# Designing a nanobody against a cyclophilin TM1367-like protein

The starting design is a nanobody that sets all three of its CDR loops against a patch of strands and loops on the target, a cyclophilin TM1367-like domain-containing protein from unclassified Alphaproteobacteria. The structures and binding effects described here are model predictions, and experiments might show otherwise.

Starting nanobody: EVQLVESGGGLVQAGDSLRLSCTASGRIKDAVYVAWFRQAPGKEREFVSVISHILRSIDYADSVRGRFSISADSAKNTVYLQMNSLKPEDTAVYYCAVRIVLLDGPLDTEEDYDHWGQGTQVTVSS

Target: MSEKALIKTGHYNIEIDFLDTHTAKVIYSMLPIIGKVNFWGNEVYFYTDLKIKIEKEARQIVEKGEIAYWPQGDAIAIGYGPTPISINQEIRLASDCNIWATTEFDLELLNSLKEQQEIIITNEKNL

Numbering runs sequentially along each chain, not by an antibody scheme. In CDR1, R27 and K29 form salt bridges with target E115, R27 hydrogen-bonds to the backbone of target F39, and D30 lies against target W40 and P84. In CDR2, H53 and I54 make backbone hydrogen bonds to target Y47, R56 leans on that tyrosine, and I54 and L55 meet target W70. In CDR3, I100 rests on target I85 and L102 on target A94.

Each variant is made from, and compared with, the best design so far, called the template. All mutations are in the nanobody.

1. What does V101I/L102G do in CDR3, where V101 grazes target I85 and L102 rests on target A94? The modelled interface deteriorates, and the nanobody cannot be placed reliably. Glycine may leave A94 uncovered and loosen the loop, though either mutation could be responsible.

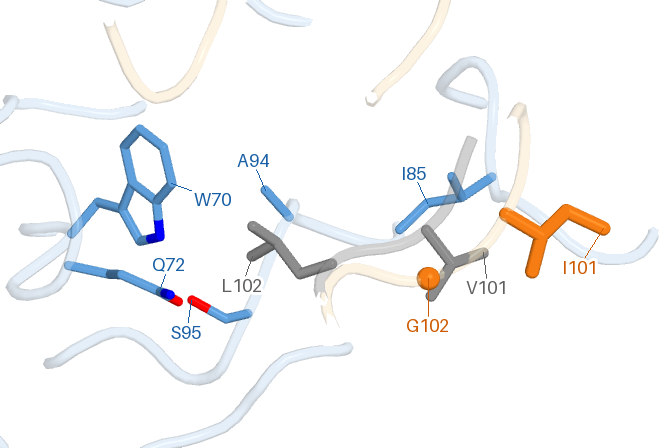
V101I/L102G is shown near target I85 and A94, with old side chains gray, new ones orange and target residues blue. In every panel, a dashed line is a polar contact in that particular model; the text follows the consensus of the predictions, so the two can differ.

2. How does L102Y/D104E fare, with L102 lying on target A94 and D104, also in CDR3, just reaching target Q72? This time the modelled interface deteriorates sharply. No dependable pose emerges, so it is only a guess that tyrosine is too bulky for position 102.

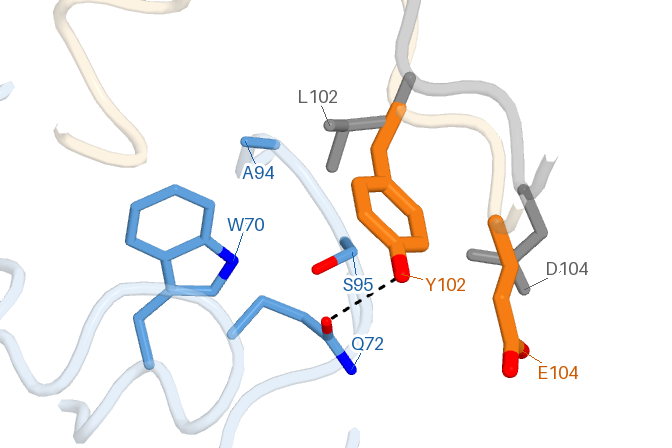
L102Y/D104E appears with target W70, Q72, A94 and S95.

3. What follows from D30W/I54K, which replaces the CDR1 aspartate on target W40 and P84 and the CDR2 isoleucine on target W70? The modelled interface improves greatly, and this variant becomes the template. W30 keeps the aspartate's contacts, adds target G41 and hydrogen-bonds to the backbone of target F39, which R27 releases. K54 retains the contacts with target W70 and Y47, extends along target W40, Y45 and A94, and forms a salt bridge with target E43. Lysine seems suited to this site, with a hydrocarbon stem for the rings and a charged tip for the acid, but the gain belongs to the pair of mutations.

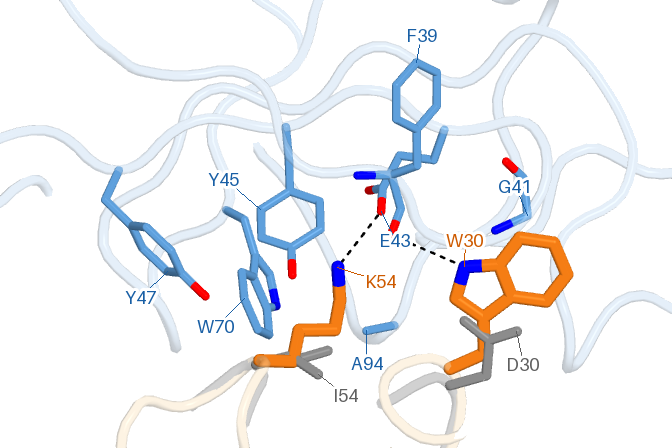
D30W/I54K is drawn among target F39, G41, E43, Y45 and W70.

4. What happens when I100Y changes the CDR3 residue resting on target I85? Here the modelled interface improves by a wide margin, and Y100 joins the template. The tyrosine lies against target P84 instead. Aromatic rings often stack favorably on proline, which may be part of the reason.

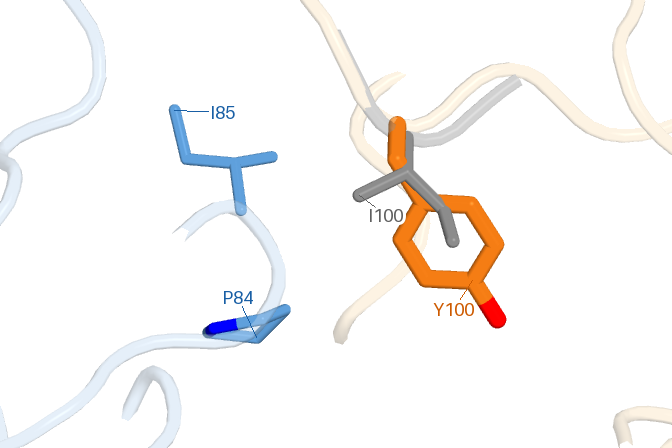
I100Y is shown beside target P84 and I85.

5. Where does R27T/L55P lead, given that R27 pairs with target E115 and L55 lies against target W70 and Q72? It leads to a large deterioration of the modelled interface, with no trustworthy pose. Threonine cannot supply the salt bridge, and proline may distort CDR2 next to its backbone hydrogen bonds.

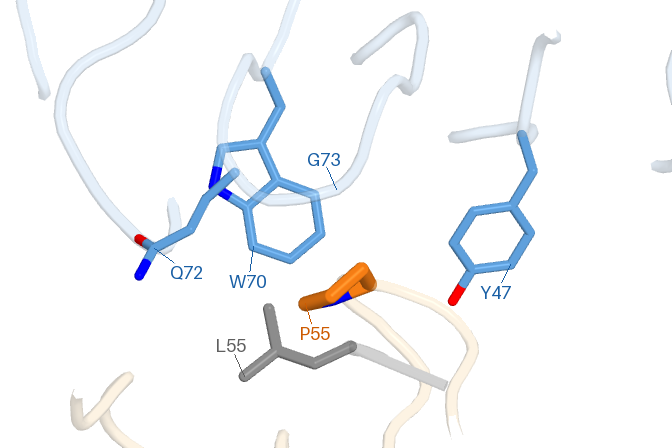
L55P appears with target Y47, W70, Q72 and G73.

6. What comes of L55Y/L102W, replacing the leucine on target W70 and Q72 and the one now touching target Q72, A94 and S95? The modelled interface deteriorates severely. Y55 keeps its neighbors and hydrogen-bonds to Q72, while binder R56 gains a bond to the backbone of target G73. However, W102 retains only Q72, and binder Y100 comes off target P84. The bulky tryptophan may displace CDR3, at a cost the added hydrogen bonds do not repay.

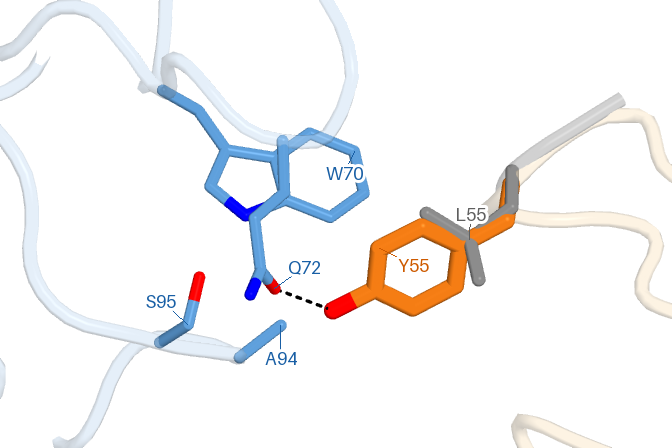
L55Y is drawn with target W70, Q72, A94 and S95.

7. How does K54R/Y100G compare, when K54 reaches past target aromatic rings to E43 and Y100 sits on target P84? A steep deterioration of the modelled interface results. R54 preserves the salt bridge and most of the packing but loses target A94, and G100 only skims target W40 and I85. The missing tyrosine ring is a likely cause, although arginine may contribute.

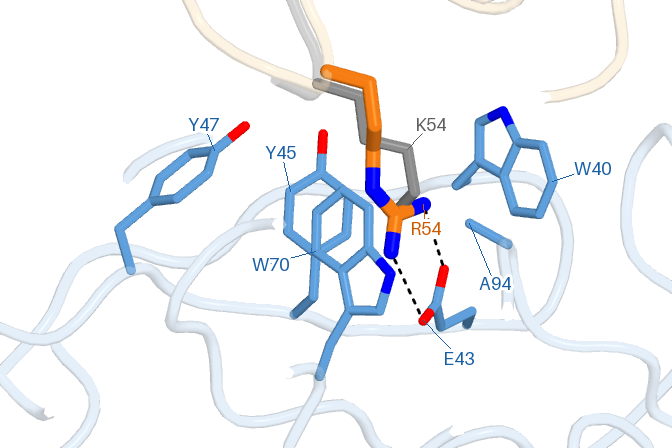
K54R is shown among target W40, E43, Y45, W70 and A94.

8. What is the effect of H53R, at a CDR2 position whose backbone bonds to target Y47? The modelled interface deteriorates. R53 keeps that bond and adds another to target N38, but binder K29 loses its salt bridge to target E115 and binder W30 its bond to target F39. The longer side chain may shift how CDR1 is seated.

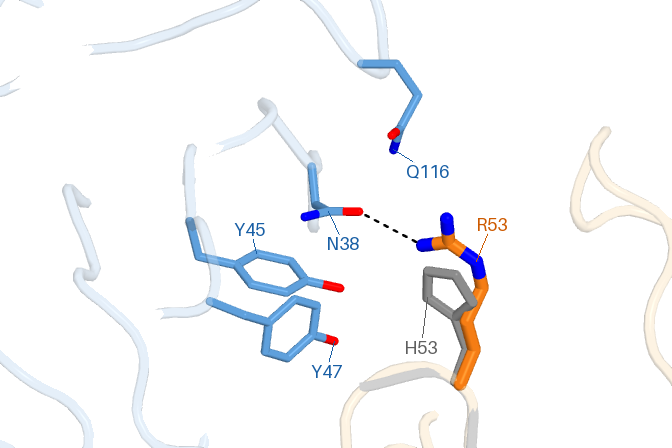
H53R appears with target N38, Y45, Y47 and Q116.

9. What about L55I/Y100I, which alters the leucine on target W70 and Q72 and the tyrosine on target P84? With these mutations the modelled interface deteriorates greatly. I55 holds W70 but not Q72, and I100 merely brushes target W40, P84 and I85. Binder W30 loses its bond to target F39, though binder R56 gains one to target G73. Undoing I100Y probably explains much of the drop.

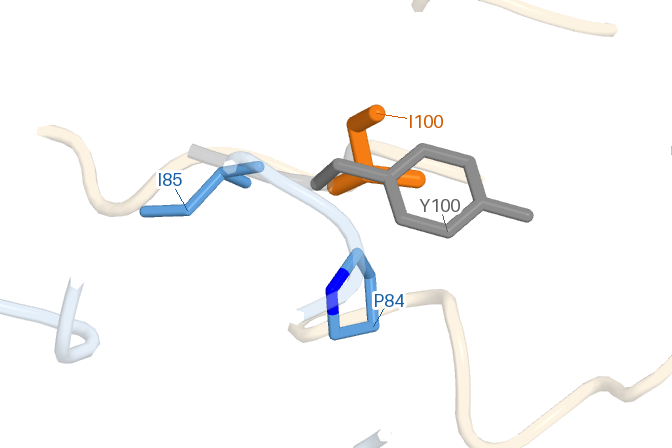
Y100I is drawn next to target P84 and I85.

10. What does Y100F do, removing just the hydroxyl from the ring on target P84? It makes the modelled interface deteriorate. F100 has only glancing contact with target W40, P84 and I85, and CDR1 loses both the K29 salt bridge and the W30 bond to target F39. The hydroxyl may help position the ring, but the contacts reveal no hydrogen-bond partner to explain how.

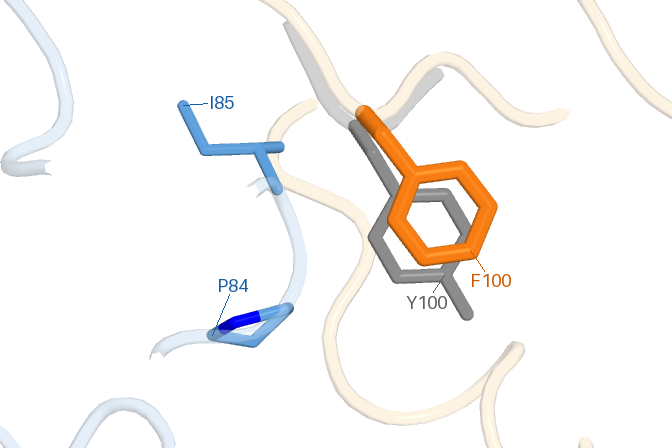
Y100F is shown with target P84 and I85.

11. How does the design respond to K54F/Y100W, replacing the lysine paired with target E43 and the tyrosine on target P84? Its modelled interface deteriorates heavily. F54 keeps the lysine's packing partners and backbone bond but cannot form the salt bridge, while W100 leaves P84 and scarcely reaches target I85. Both the lost charge and a poorly fitting larger ring could matter.

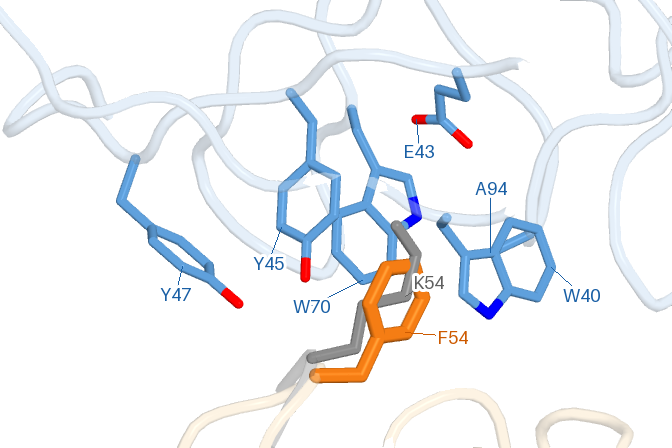
K54F appears among target W40, E43, Y45, W70 and A94.

12. What results from L55Y/Y100W, at the leucine against target W70 and Q72 and the tyrosine against target P84? The modelled interface deteriorates sharply, leaving the pose uncertain. Each mutation has appeared in another unfavorable pair, which hints that neither site welcomes extra bulk, but neither is tested alone.

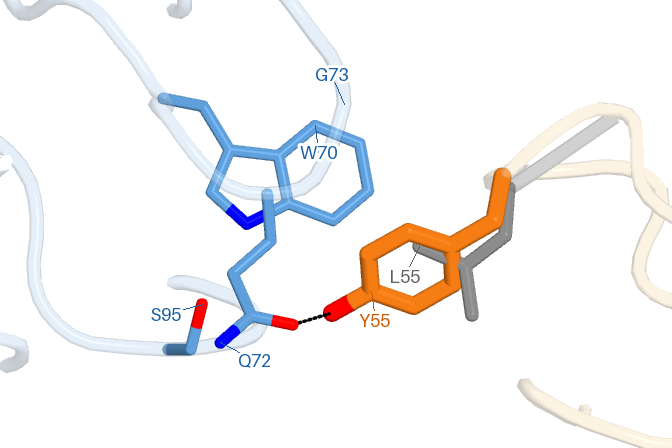
L55Y is drawn near target W70, Q72, G73 and S95.

13. What does K29L/L102I bring, where K29 pairs with target E115 and L102 touches target Q72, A94 and S95? The modelled interface improves, and both mutations pass into the template. L29 has no lasting contact with the target, I102 keeps Q72 and A94, and binder R56 gains a hydrogen bond to the backbone of target G73. The K29 salt bridge seems dispensable, perhaps because binder R27 still engages E115. The contacts do not clearly explain the gain.

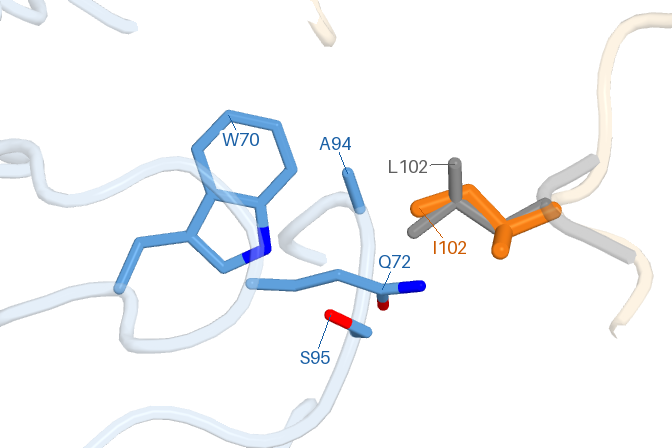
L102I is shown with target W70, Q72, A94 and S95.

14. How does R27P/L55F turn out, changing the arginine paired with target E115 and the leucine on target W70 and Q72? The deterioration of the modelled interface is large. P27 makes no stable contact, and although F55 keeps the leucine's partners, binder I102 loses Q72. With K29 already replaced, E115 has no salt bridge left, which may account for part of the loss.

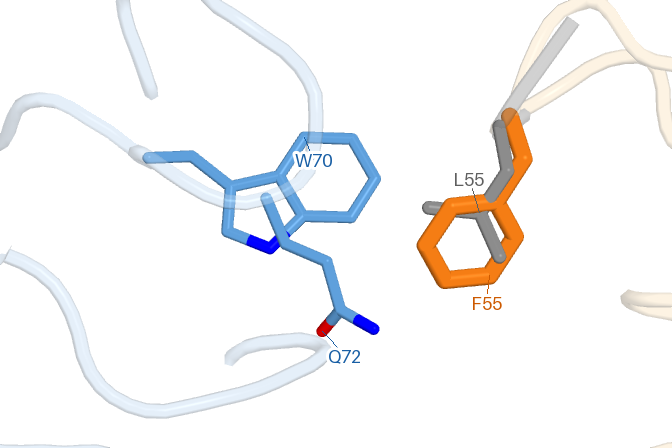
L55F appears beside target W70 and Q72.

15. What happens with R27L/V32T in CDR1, where R27 pairs with target E115 and V32 rests on target W40? The modelled interface deteriorates severely, and no reliable placement is found. Leucine lacks the charge for E115, and threonine would put a polar group against W40, so both are plausible causes.

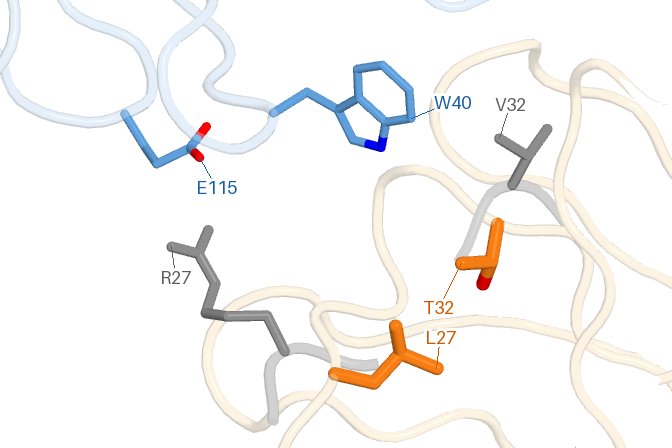
R27L/V32T is shown near target W40 and E115, with the variant laid onto the template's pose.

16. What is the outcome of R27G/L55G, which removes the arginine side chain at target E115 and the leucine side chain at target W70 and Q72? The modelled interface deteriorates a great deal, with no settled pose. Lost charge pairing, lost packing and more flexible loops may all contribute.

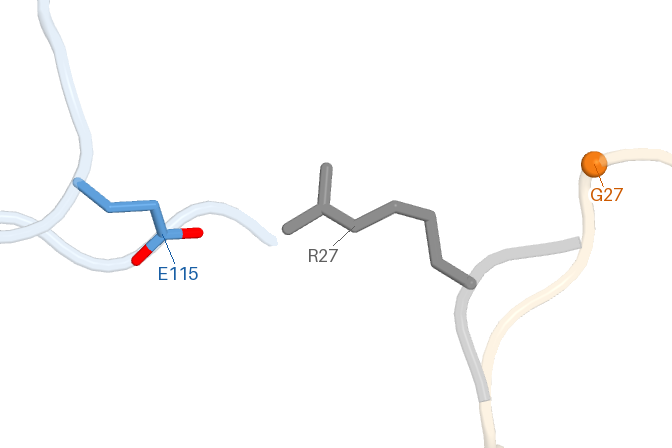
R27G is drawn near target E115, with the variant overlaid on the template's pose.

The best design overall is variant 13, which carries K29L/D30W/I54K/I100Y/L102I. Its interface is predicted with confidence and improves greatly on that of the starting design.

Final nanobody: EVQLVESGGGLVQAGDSLRLSCTASGRILWAVYVAWFRQAPGKEREFVSVISHKLRSIDYADSVRGRFSISADSAKNTVYLQMNSLKPEDTAVYYCAVRYVILDGPLDTEEDYDHWGQGTQVTVSS

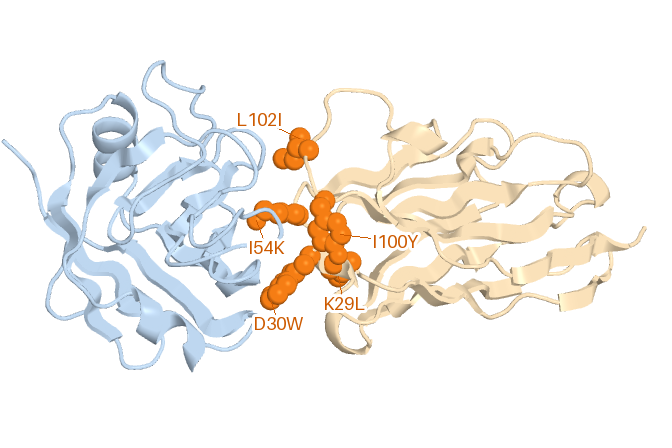
The whole final complex shows the target in pale blue and the nanobody in pale orange, with side chains that differ from the start as orange spheres.

Against this target, the predictions favor a binder that covers the aromatic patch and pairs with the nearby acids. At binder position 54 they favor lysine, running along target W40, Y45 and W70 to E43, together with tryptophan at 30 against target F39, W40, G41 and P84. The clearest preference, supported by single mutations, is for tyrosine at 100 on target P84, where even phenylalanine falls short. Histidine is preferred to arginine at 53, where the CDR2 backbone bonds to target Y47.

On the less direct evidence of paired mutations, the predictions also favor arginine at 27 for target E115, leucine at 55 for target W70 and Q72, and a medium-sized aliphatic residue at 102 for target A94. Position 29 need not be charged. They disfavor aromatic rings at 55 or 102, glycine or proline in place of contacting side chains, and new hydrogen bonds that come at the expense of existing CDR1 or CDR3 contacts.